The target was the ubiquitin-like domain-containing protein of Chenopodium quinoa.

Target sequence: MDGSSSKSTKKKGSAQGESEKKMKITVMKENTKNISYNIKRDFALERLMFDYCQNLGVDYKGFKFTYLGKQISDFDTPNLLQMEDEDVIDCWADQIGGH

Starting antibody Fv, numbered sequentially along each chain: VH: EVQLVESGGGLIQPGGSLRLSCVVSGFIINFYSMSWIRQAPGKGLEWVSVISLSGSTSYADSVKGRFTISRDSSQNTLYLQMNSLRAEDTAVYYCARDDNYFDAWGQGTLVTVSS VL: DIQMTQSPSPLSASVGDRVTITCQASQDIVDPYNWYQQKPGKAPKLLIHDTDDRPAGVPSRFSGSGSGTDFTFTISSLQPEDIATYYCQQRYGSNWTFGGGTKVEIK

Co-folded model of the target and the binder:
Amino acid sequence: MDGSSSKSTKKKGSAQGESEKKMKITVMKENTKNISYNIKRDFALERLMFDYCQNLGVDYKGFKFTYLGKQISDFDTPNLLQMEDEDVIDCWADQIGGH
Amino acid sequence: EVQLVESGGGLIQPGGSLRLSCVVSGFIINFYSMSWIRQAPGKGLEWVSVISLSGSTSYADSVKGRFTISRDSSQNTLYLQMNSLRAEDTAVYYCARDDNYFDAWGQGTLVTVSS
Amino acid sequence: DIQMTQSPSPLSASVGDRVTITCQASQDIVDPYNWYQQKPGKAPKLLIHDTDDRPAGVPSRFSGSGSGTDFTFTISSLQPEDIATYYCQQRYGSNWTFGGGTKVEIK
Repeated sequence: MDGSSSKSTKKKGSAQGESEKKMKITVMKENTKNISYNIKRDFALERLMFDYCQNLGVDYKGFKFTYLGKQISDFDTPNLLQMEDEDVIDCWADQIGGH
Repeated sequence: EVQLVESGGGLIQPGGSLRLSCVVSGFIINFYSMSWIRQAPGKGLEWVSVISLSGSTSYADSVKGRFTISRDSSQNTLYLQMNSLRAEDTAVYYCARDDNYFDAWGQGTLVTVSS
Repeated sequence: DIQMTQSPSPLSASVGDRVTITCQASQDIVDPYNWYQQKPGKAPKLLIHDTDDRPAGVPSRFSGSGSGTDFTFTISSLQPEDIATYYCQQRYGSNWTFGGGTKVEIK
């Protein structure tokens, strides 16, 4: 019974205690079904974006990803971007050929 | 079986240049981030540089501007170009597969920088 | 840069002892810790990642815990083959920092 139960009452009785390590992030792309990921806040978002492209059968180099309108850099994490649970990443087809 | 094999170490004078190679097998190098880590004789581990899946790079402050990490997917090989070498760069250099932690390491190659 | 302090270093213990190594970061660490074992002349080996996750094939006597700036690594019953130097490691963005290492010896 270790873990967060030794902390203040904020953590007491919350069902979210089991998911404190992970957060839900959804990738959205026009005319494409959404895919949701449960990842840790220090997870490199590039790995998520790469997996998203693999699931669609497309080349990672042909797409870009944004959070709140800003392009996600290859080393960004949910912590660095100050993302919250249930946040969304937008995926866009790259119109520049040979990218 | 995952294997990483470093080469290219040796003795070099201060101010010299050296290129390390790390040939990998058992995985495709472009599907992982790859790092170089070094260990000076009798000292601890020090991260040196990373190249991400898309080819973005980052460096420790101690080597920034002098070292360049790169890869060649057709040869499944990671490289470290080391310029303007200093005595404090003397170390065993390891390459490692980076999957949010270093889950596979090579055996290392020794670089000695002395006059 | 983040400074990471490991203690104790070195550590002497008897076979069968519970061994605890701590790692403390100079700043509040949001990212989890990893732990590596290194024997003389060998490359490091991953034992614990993501603070408390043990990869398949790593003996169950190895465990990790912690949060914020304070993280611990535990060997529940020290075995002779556990003589090694242990390193904690933290990632922040693209940068990685190792602790200074803890050499574990049998007394």

All structures and outcomes described here were predicted computationally, and none was measured in an experiment.

The first round introduced L:D31E (H: and L: mark the binder's heavy and light chains; target residues have no prefix). The original aspartate, in CDR-L1, hydrogen-bonded to N79. With this substitution, the modelled complex appeared about as stable as the starting one, which was retained. The glutamate kept the bond and packed against N79, but lay near the similarly charged D42, so gain and repulsion may have cancelled.

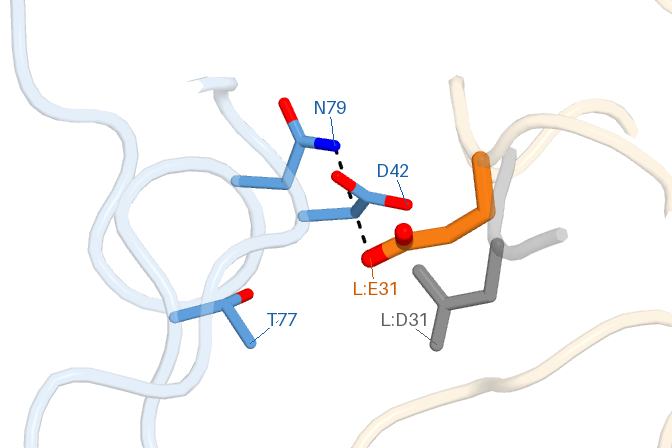
L:D31E beside D42, T77 and N79, with the old side chain in gray, the new one in orange and target residues in blue. These views use one predicted model apiece and draw its polar contacts as dashes; the text counts only contacts that most of the models share.

Round two combined L:D53H/L:R91G. The CDR-L2 aspartate had formed salt bridges with K21 and K40, while the CDR-L3 arginine only grazed D42, A44 and T77. The variant was predicted to bind far less avidly and was discarded. It could not be placed reliably on the target; losing the charge that paired with the lysines was one plausible cause.

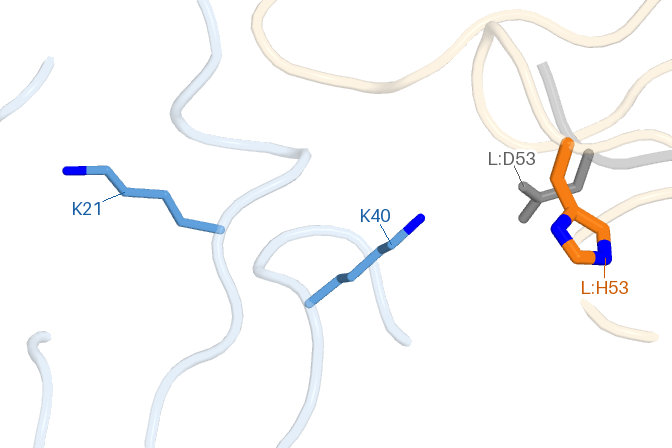
L:D53H with the target lysines K21 and K40.

Round three tested H:F31S/L:V30G. The phenylalanine, in CDR-H1, had no persistent target contact, and the valine, in CDR-L1, rested against N79. Carrying both substitutions, the binder was predicted to bind better and became the best design so far. In a shifted pose, H:S31 made a backbone hydrogen bond to R47, L:G30 scarcely met the target, and new hydrogen bonds joined H:S52 to D74 and the L:I29 backbone to N79. Smaller side chains may have let the loops settle differently, although neither substitution could be credited alone.

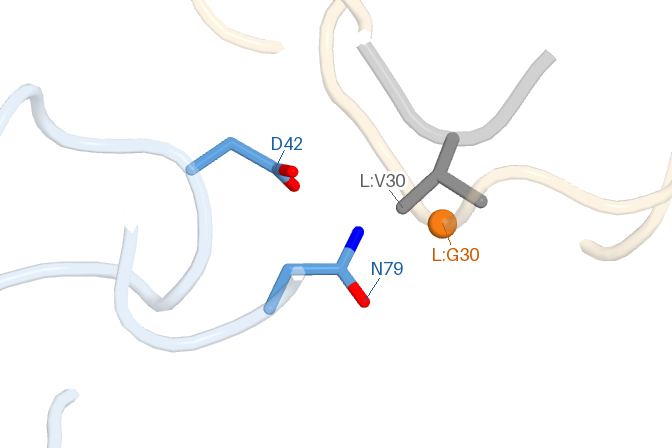
L:V30G near D42 and N79.

In round four, L:D31H/L:D52I replaced two aspartates. L:D31 had made a backbone hydrogen bond to D42, and L:D52, in CDR-L2, had touched S19 and formed a salt bridge with K40. For binding, the pair was predicted to be detrimental and was dropped. The binder moved, and both new residues made only marginal contact. L:D50 picked up a bridge to K40, apparently too little to replace the lost polar interactions.

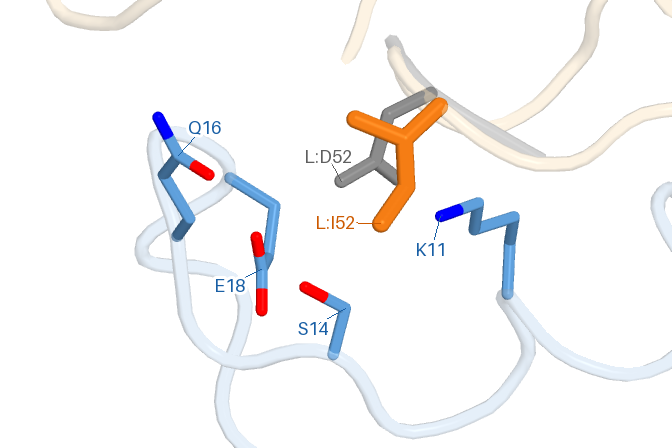
L:D52I with K11, S14, Q16 and E18, the old binder overlaid on the new pose.

Round five placed H:S52D/H:S58Q in CDR-H2, where both serines lay against F75 and H:S52 also hydrogen-bonded to D74. Relative to the best design so far, the pair was expected to be highly detrimental to binding and was rejected. No dependable pose emerged, but a carboxylate at H:52 would probably be repelled by D74.

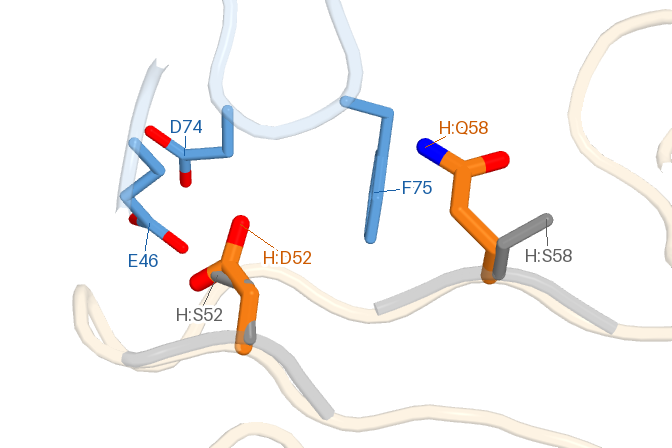
H:S52D/H:S58Q near E46, D74 and F75, the variant overlaid on the earlier design's pose.

Round six examined H:S56G/L:G30R. The CDR-H2 serine had hydrogen-bonded to D74 and packed against D74 and F75; the glycine merely brushed D42 and N79. Once both were in the sequence, predicted affinity was lower, and neither was kept. In the altered pose, H:G56 reached D74 only through a backbone hydrogen bond, and L:R30 sat close to R41. The missing hydroxyl, repulsion between the arginines, or both could have been responsible.

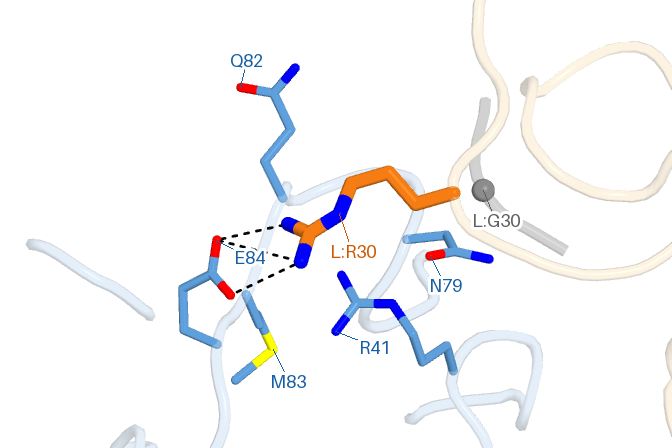
L:G30R with R41, N79, Q82, M83 and E84, the old binder overlaid on the new pose.

In round seven, H:S58T/L:G93S changed a serine lying against F75 and a CDR-L3 glycine in faint contact with F75 and L80. The modelled complex appeared far less stable than that of the best design so far, and the pair was set aside. Its geometry was uncertain, though a branched threonine or a side chain in place of glycine might have crowded the loops around F75.

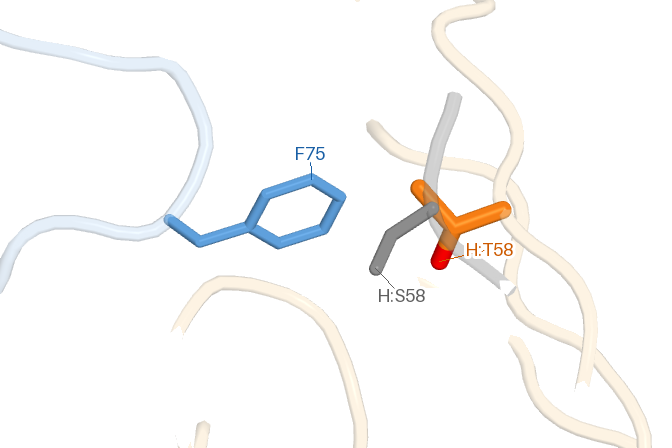
H:S58T next to F75.

Round eight introduced H:L53V/H:T57N in CDR-H2. The leucine had packed against E46 and F50 and made a backbone hydrogen bond to E46, whereas the threonine hardly reached F75. Predictions suggested that the variant might well bind less avidly, and it was not retained. The pose changed, with H:V53 keeping only the F50 contact and H:N57 remaining peripheral. Valine was perhaps too short to span E46 and F50.

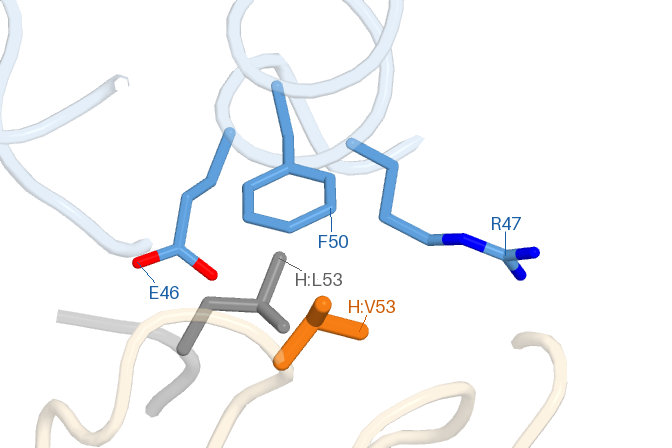
H:L53V with E46, R47 and F50.

Round nine tested H:S52E/L:D52L, replacing the serine that engaged D74 and F75 and an aspartate paired with K40. This binder was predicted to bind far worse than the best design so far and was discarded. No trustworthy pose was obtained. As in round five, an acid had been put beside D74, and here the removal of a partner for K40 may have added to the cost.

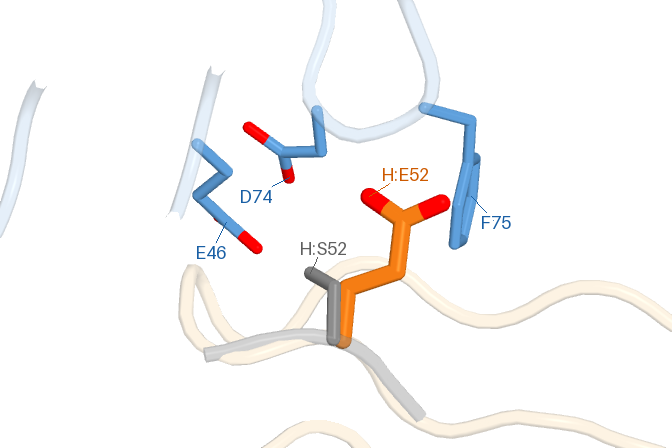
H:S52E near E46, D74 and F75, the variant overlaid on the earlier design's pose.

In round ten, L:D53E lengthened another acidic side chain bridged to K40. As far as predicted binding went, the substitution was detrimental, so the aspartate stayed. The glutamate preserved the salt bridge and packed against K40, while L:D52 gained a bridge to K21. These contacts did not explain the decline.

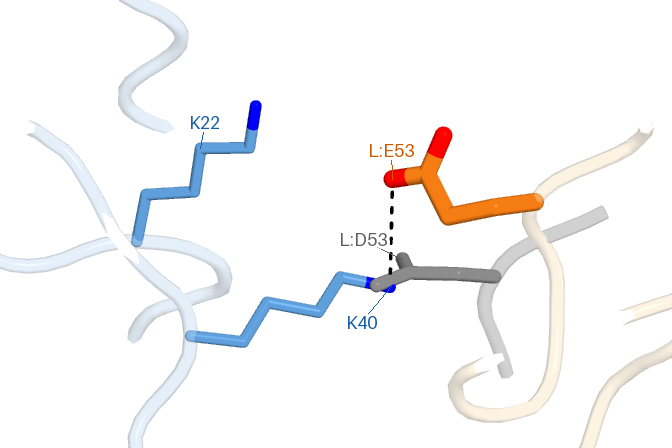
L:D53E beside K22 and K40.

Round eleven made L:S94M at a CDR-L3 serine resting against F75. Compared with the best design so far, it was predicted to be severely detrimental to binding and was rejected. Methionine still contacted F75, but the binder shifted, and H:N100 lost its packing with F43 and its hydrogen bond to the A44 backbone. The longer side chain may have displaced the binder at a cost that new bonds elsewhere could not repay.

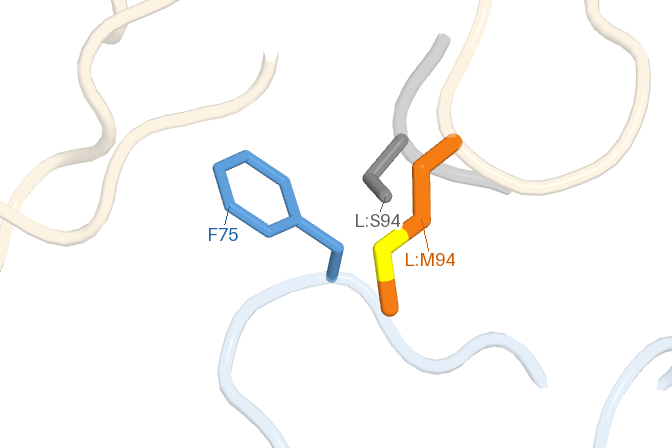
L:S94M next to F75.

Round twelve combined H:S54I/L:G93S. The CDR-H2 serine had hydrogen-bonded to both E46 and D74, while the glycine lay at the fringe of F75 and L80. With the pair in place, computed affinity was much lower, and it was not carried forward. The binding mode was unresolved. Isoleucine has no hydroxyl to offer the two acids, although L:G93S, shared with round seven, was also suspect.

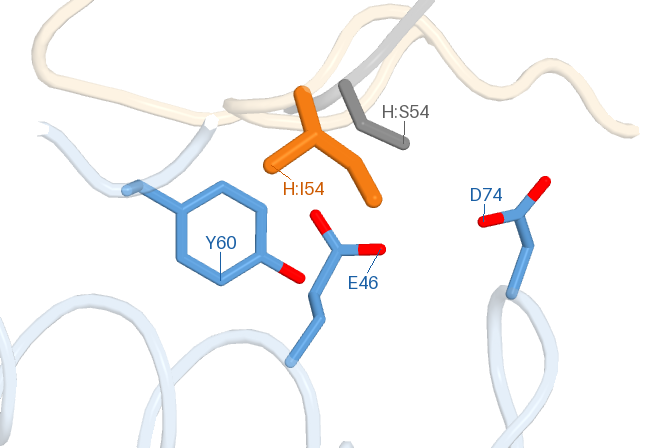
H:S54I among E46, Y60 and D74.

In round thirteen, H:S58H alone replaced a serine in contact with F75. The modelled complex appeared more stable, making this the best design so far. Histidine packed against F75, and L:W96 joined it as H:S56 and L:S94 lost their packing there. Aromatic rings probably suited this phenylalanine better than serines did, an advantage that the earlier glutamine and threonine could not have offered.

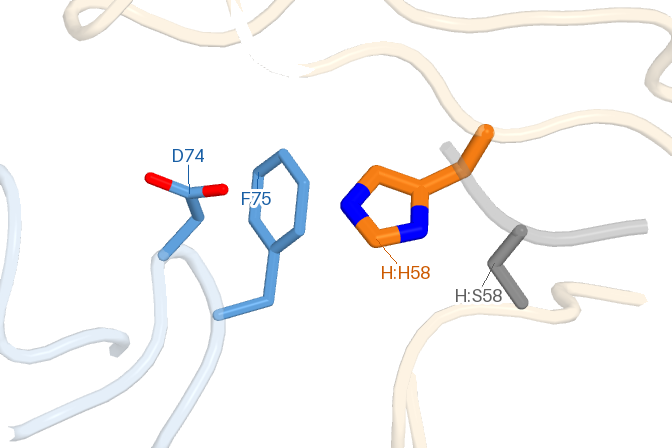
H:S58H with D74 and F75.

Round fourteen tested L:R91F at a CDR-L3 arginine that then had no consistent target contact. The binder was expected to bind much less avidly, and the arginine was kept. No reliable pose was found, and direct contacts offered no explanation. Together with round two, the result hinted that this arginine supported the conformation of the binding loops.

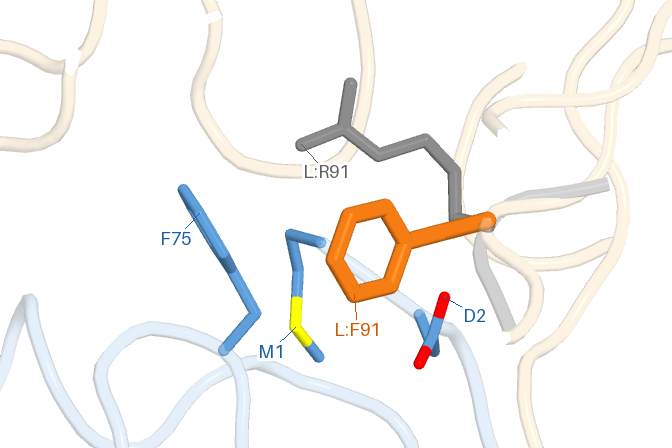
L:R91F with M1, D2 and F75, the variant overlaid on the earlier design's pose.

Round fifteen introduced H:N100E/L:D31F. The CDR-H3 asparagine had packed against F43 and A44 and hydrogen-bonded to the A44 backbone; the aspartate had made a backbone hydrogen bond to D42 despite their like charges. The variant was predicted to bind far worse than the best design so far and was dropped. Its placement was uncertain, but a glutamate side chain cannot donate a hydrogen bond as asparagine does, which may have contributed.

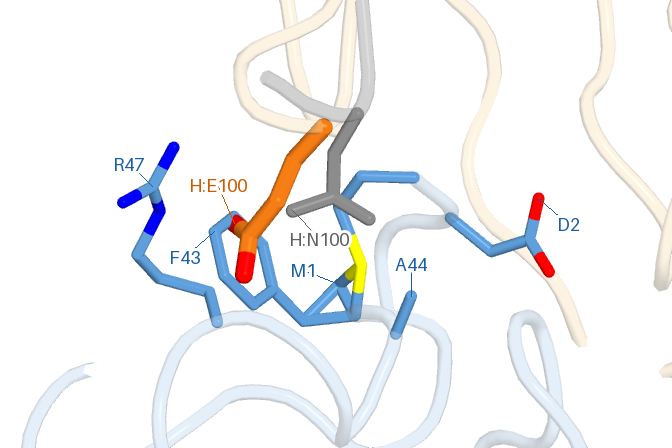
H:N100E near F43, A44 and R47, the variant overlaid on the earlier design's pose.

In round sixteen, H:D98W/L:S94A replaced a CDR-H3 aspartate without lasting target contact and a serine that by then only skimmed F75. For binding, the pair was predicted to be beneficial, and it gave the new best design so far. In an adjusted pose, H:W98 packed against A44 and F75, L:A94 met F75, and H:S33 gained a hydrogen bond to E46. Fuller nonpolar enclosure of F75 was a likely reason, although the two contributions were not separated.

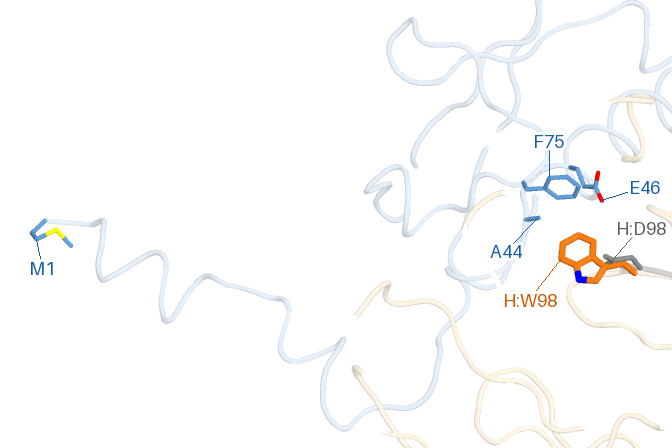
H:D98W with M1, A44, E46 and F75.

Round seventeen tested L:I29F/L:P55A, in CDR-L1 and CDR-L2 respectively, where neither residue held a regular contact with the target. Relative to the best design so far, the pair was predicted to be roughly neutral for binding and was not adopted. The new residues likewise made no sustained contact, which probably explained the tolerance.

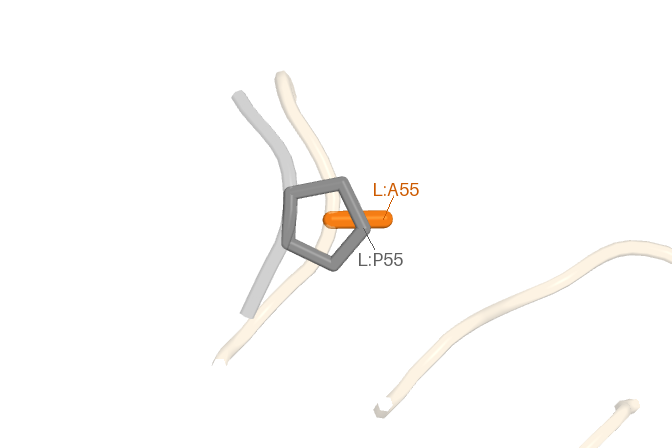
L:P55A, the old binder overlaid on the new pose, with no target residue near enough to be drawn.

Round eighteen combined L:D31G/L:D53E, changing one aspartate close to the acidic D42 and another bridged to K40. Once both were in the sequence, predicted affinity was essentially unchanged, and neither was kept. L:G31 had little contact with D42, while L:E53 bridged both K21 and K40. Relief of repulsion at D42 might have offset the cost of glutamate seen in round ten, though the surrounding design had since changed.

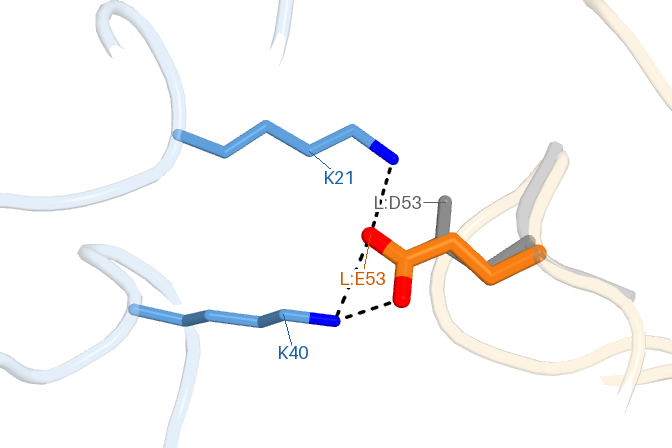
L:D53E with K21 and K40.

The best design overall came from round sixteen and carried H:F31S/H:S58H/H:D98W/L:V30G/L:S94A. It was predicted to bind far better than the starting antibody, and its interface was modelled with confidence.

Final sequence: VH: EVQLVESGGGLIQPGGSLRLSCVVSGFIINSYSMSWIRQAPGKGLEWVSVISLSGSTHYADSVKGRFTISRDSSQNTLYLQMNSLRAEDTAVYYCARWDNYFDAWGQGTLVTVSS VL: DIQMTQSPSPLSASVGDRVTITCQASQDIGDPYNWYQQKPGKAPKLLIHDTDDRPAGVPSRFSGSGSGTDFTFTISSLQPEDIATYYCQQRYGANWTFGGGTKVEIK

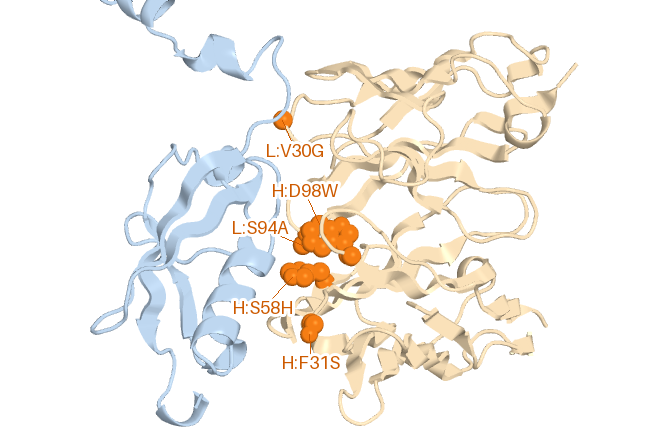
The final complex, with the target in pale blue, the binder in pale orange and side chains that differ from the start as orange spheres.

Taken together, the predictions favored a binder that surrounded F75 with aromatic and compact nonpolar side chains: H:H58, H:W98 and L:W96 alongside H:V50 and L:A94. The neighboring acids suited small, uncharged hydrogen-bond donors, with serines at H:52, H:54 and H:56 addressing D74 and H:S33 addressing E46. A leucine at H:53 spanned E46, R47, F50 and Y60, and an asparagine at H:100 held F43 and the A44 backbone. Negative charge was favored opposite basic residues, at H:D99 for R47 and at L:D50 and L:D53 for K40. Small residues at H:31 and L:30 were favored as a pair.

The predictions argued most directly against methionine at L:94 and phenylalanine in place of L:R91, and glutamate at L:53 offered no advantage over aspartate. With less certainty, because these substitutions came in pairs, they also disfavored acids at H:52 or H:100, arginine at L:30 near R41, a shorter side chain at H:53, serine at L:93, and the loss of either the CDR-H2 hydroxyls facing D74 or the CDR-L2 carboxylates facing the target's lysines.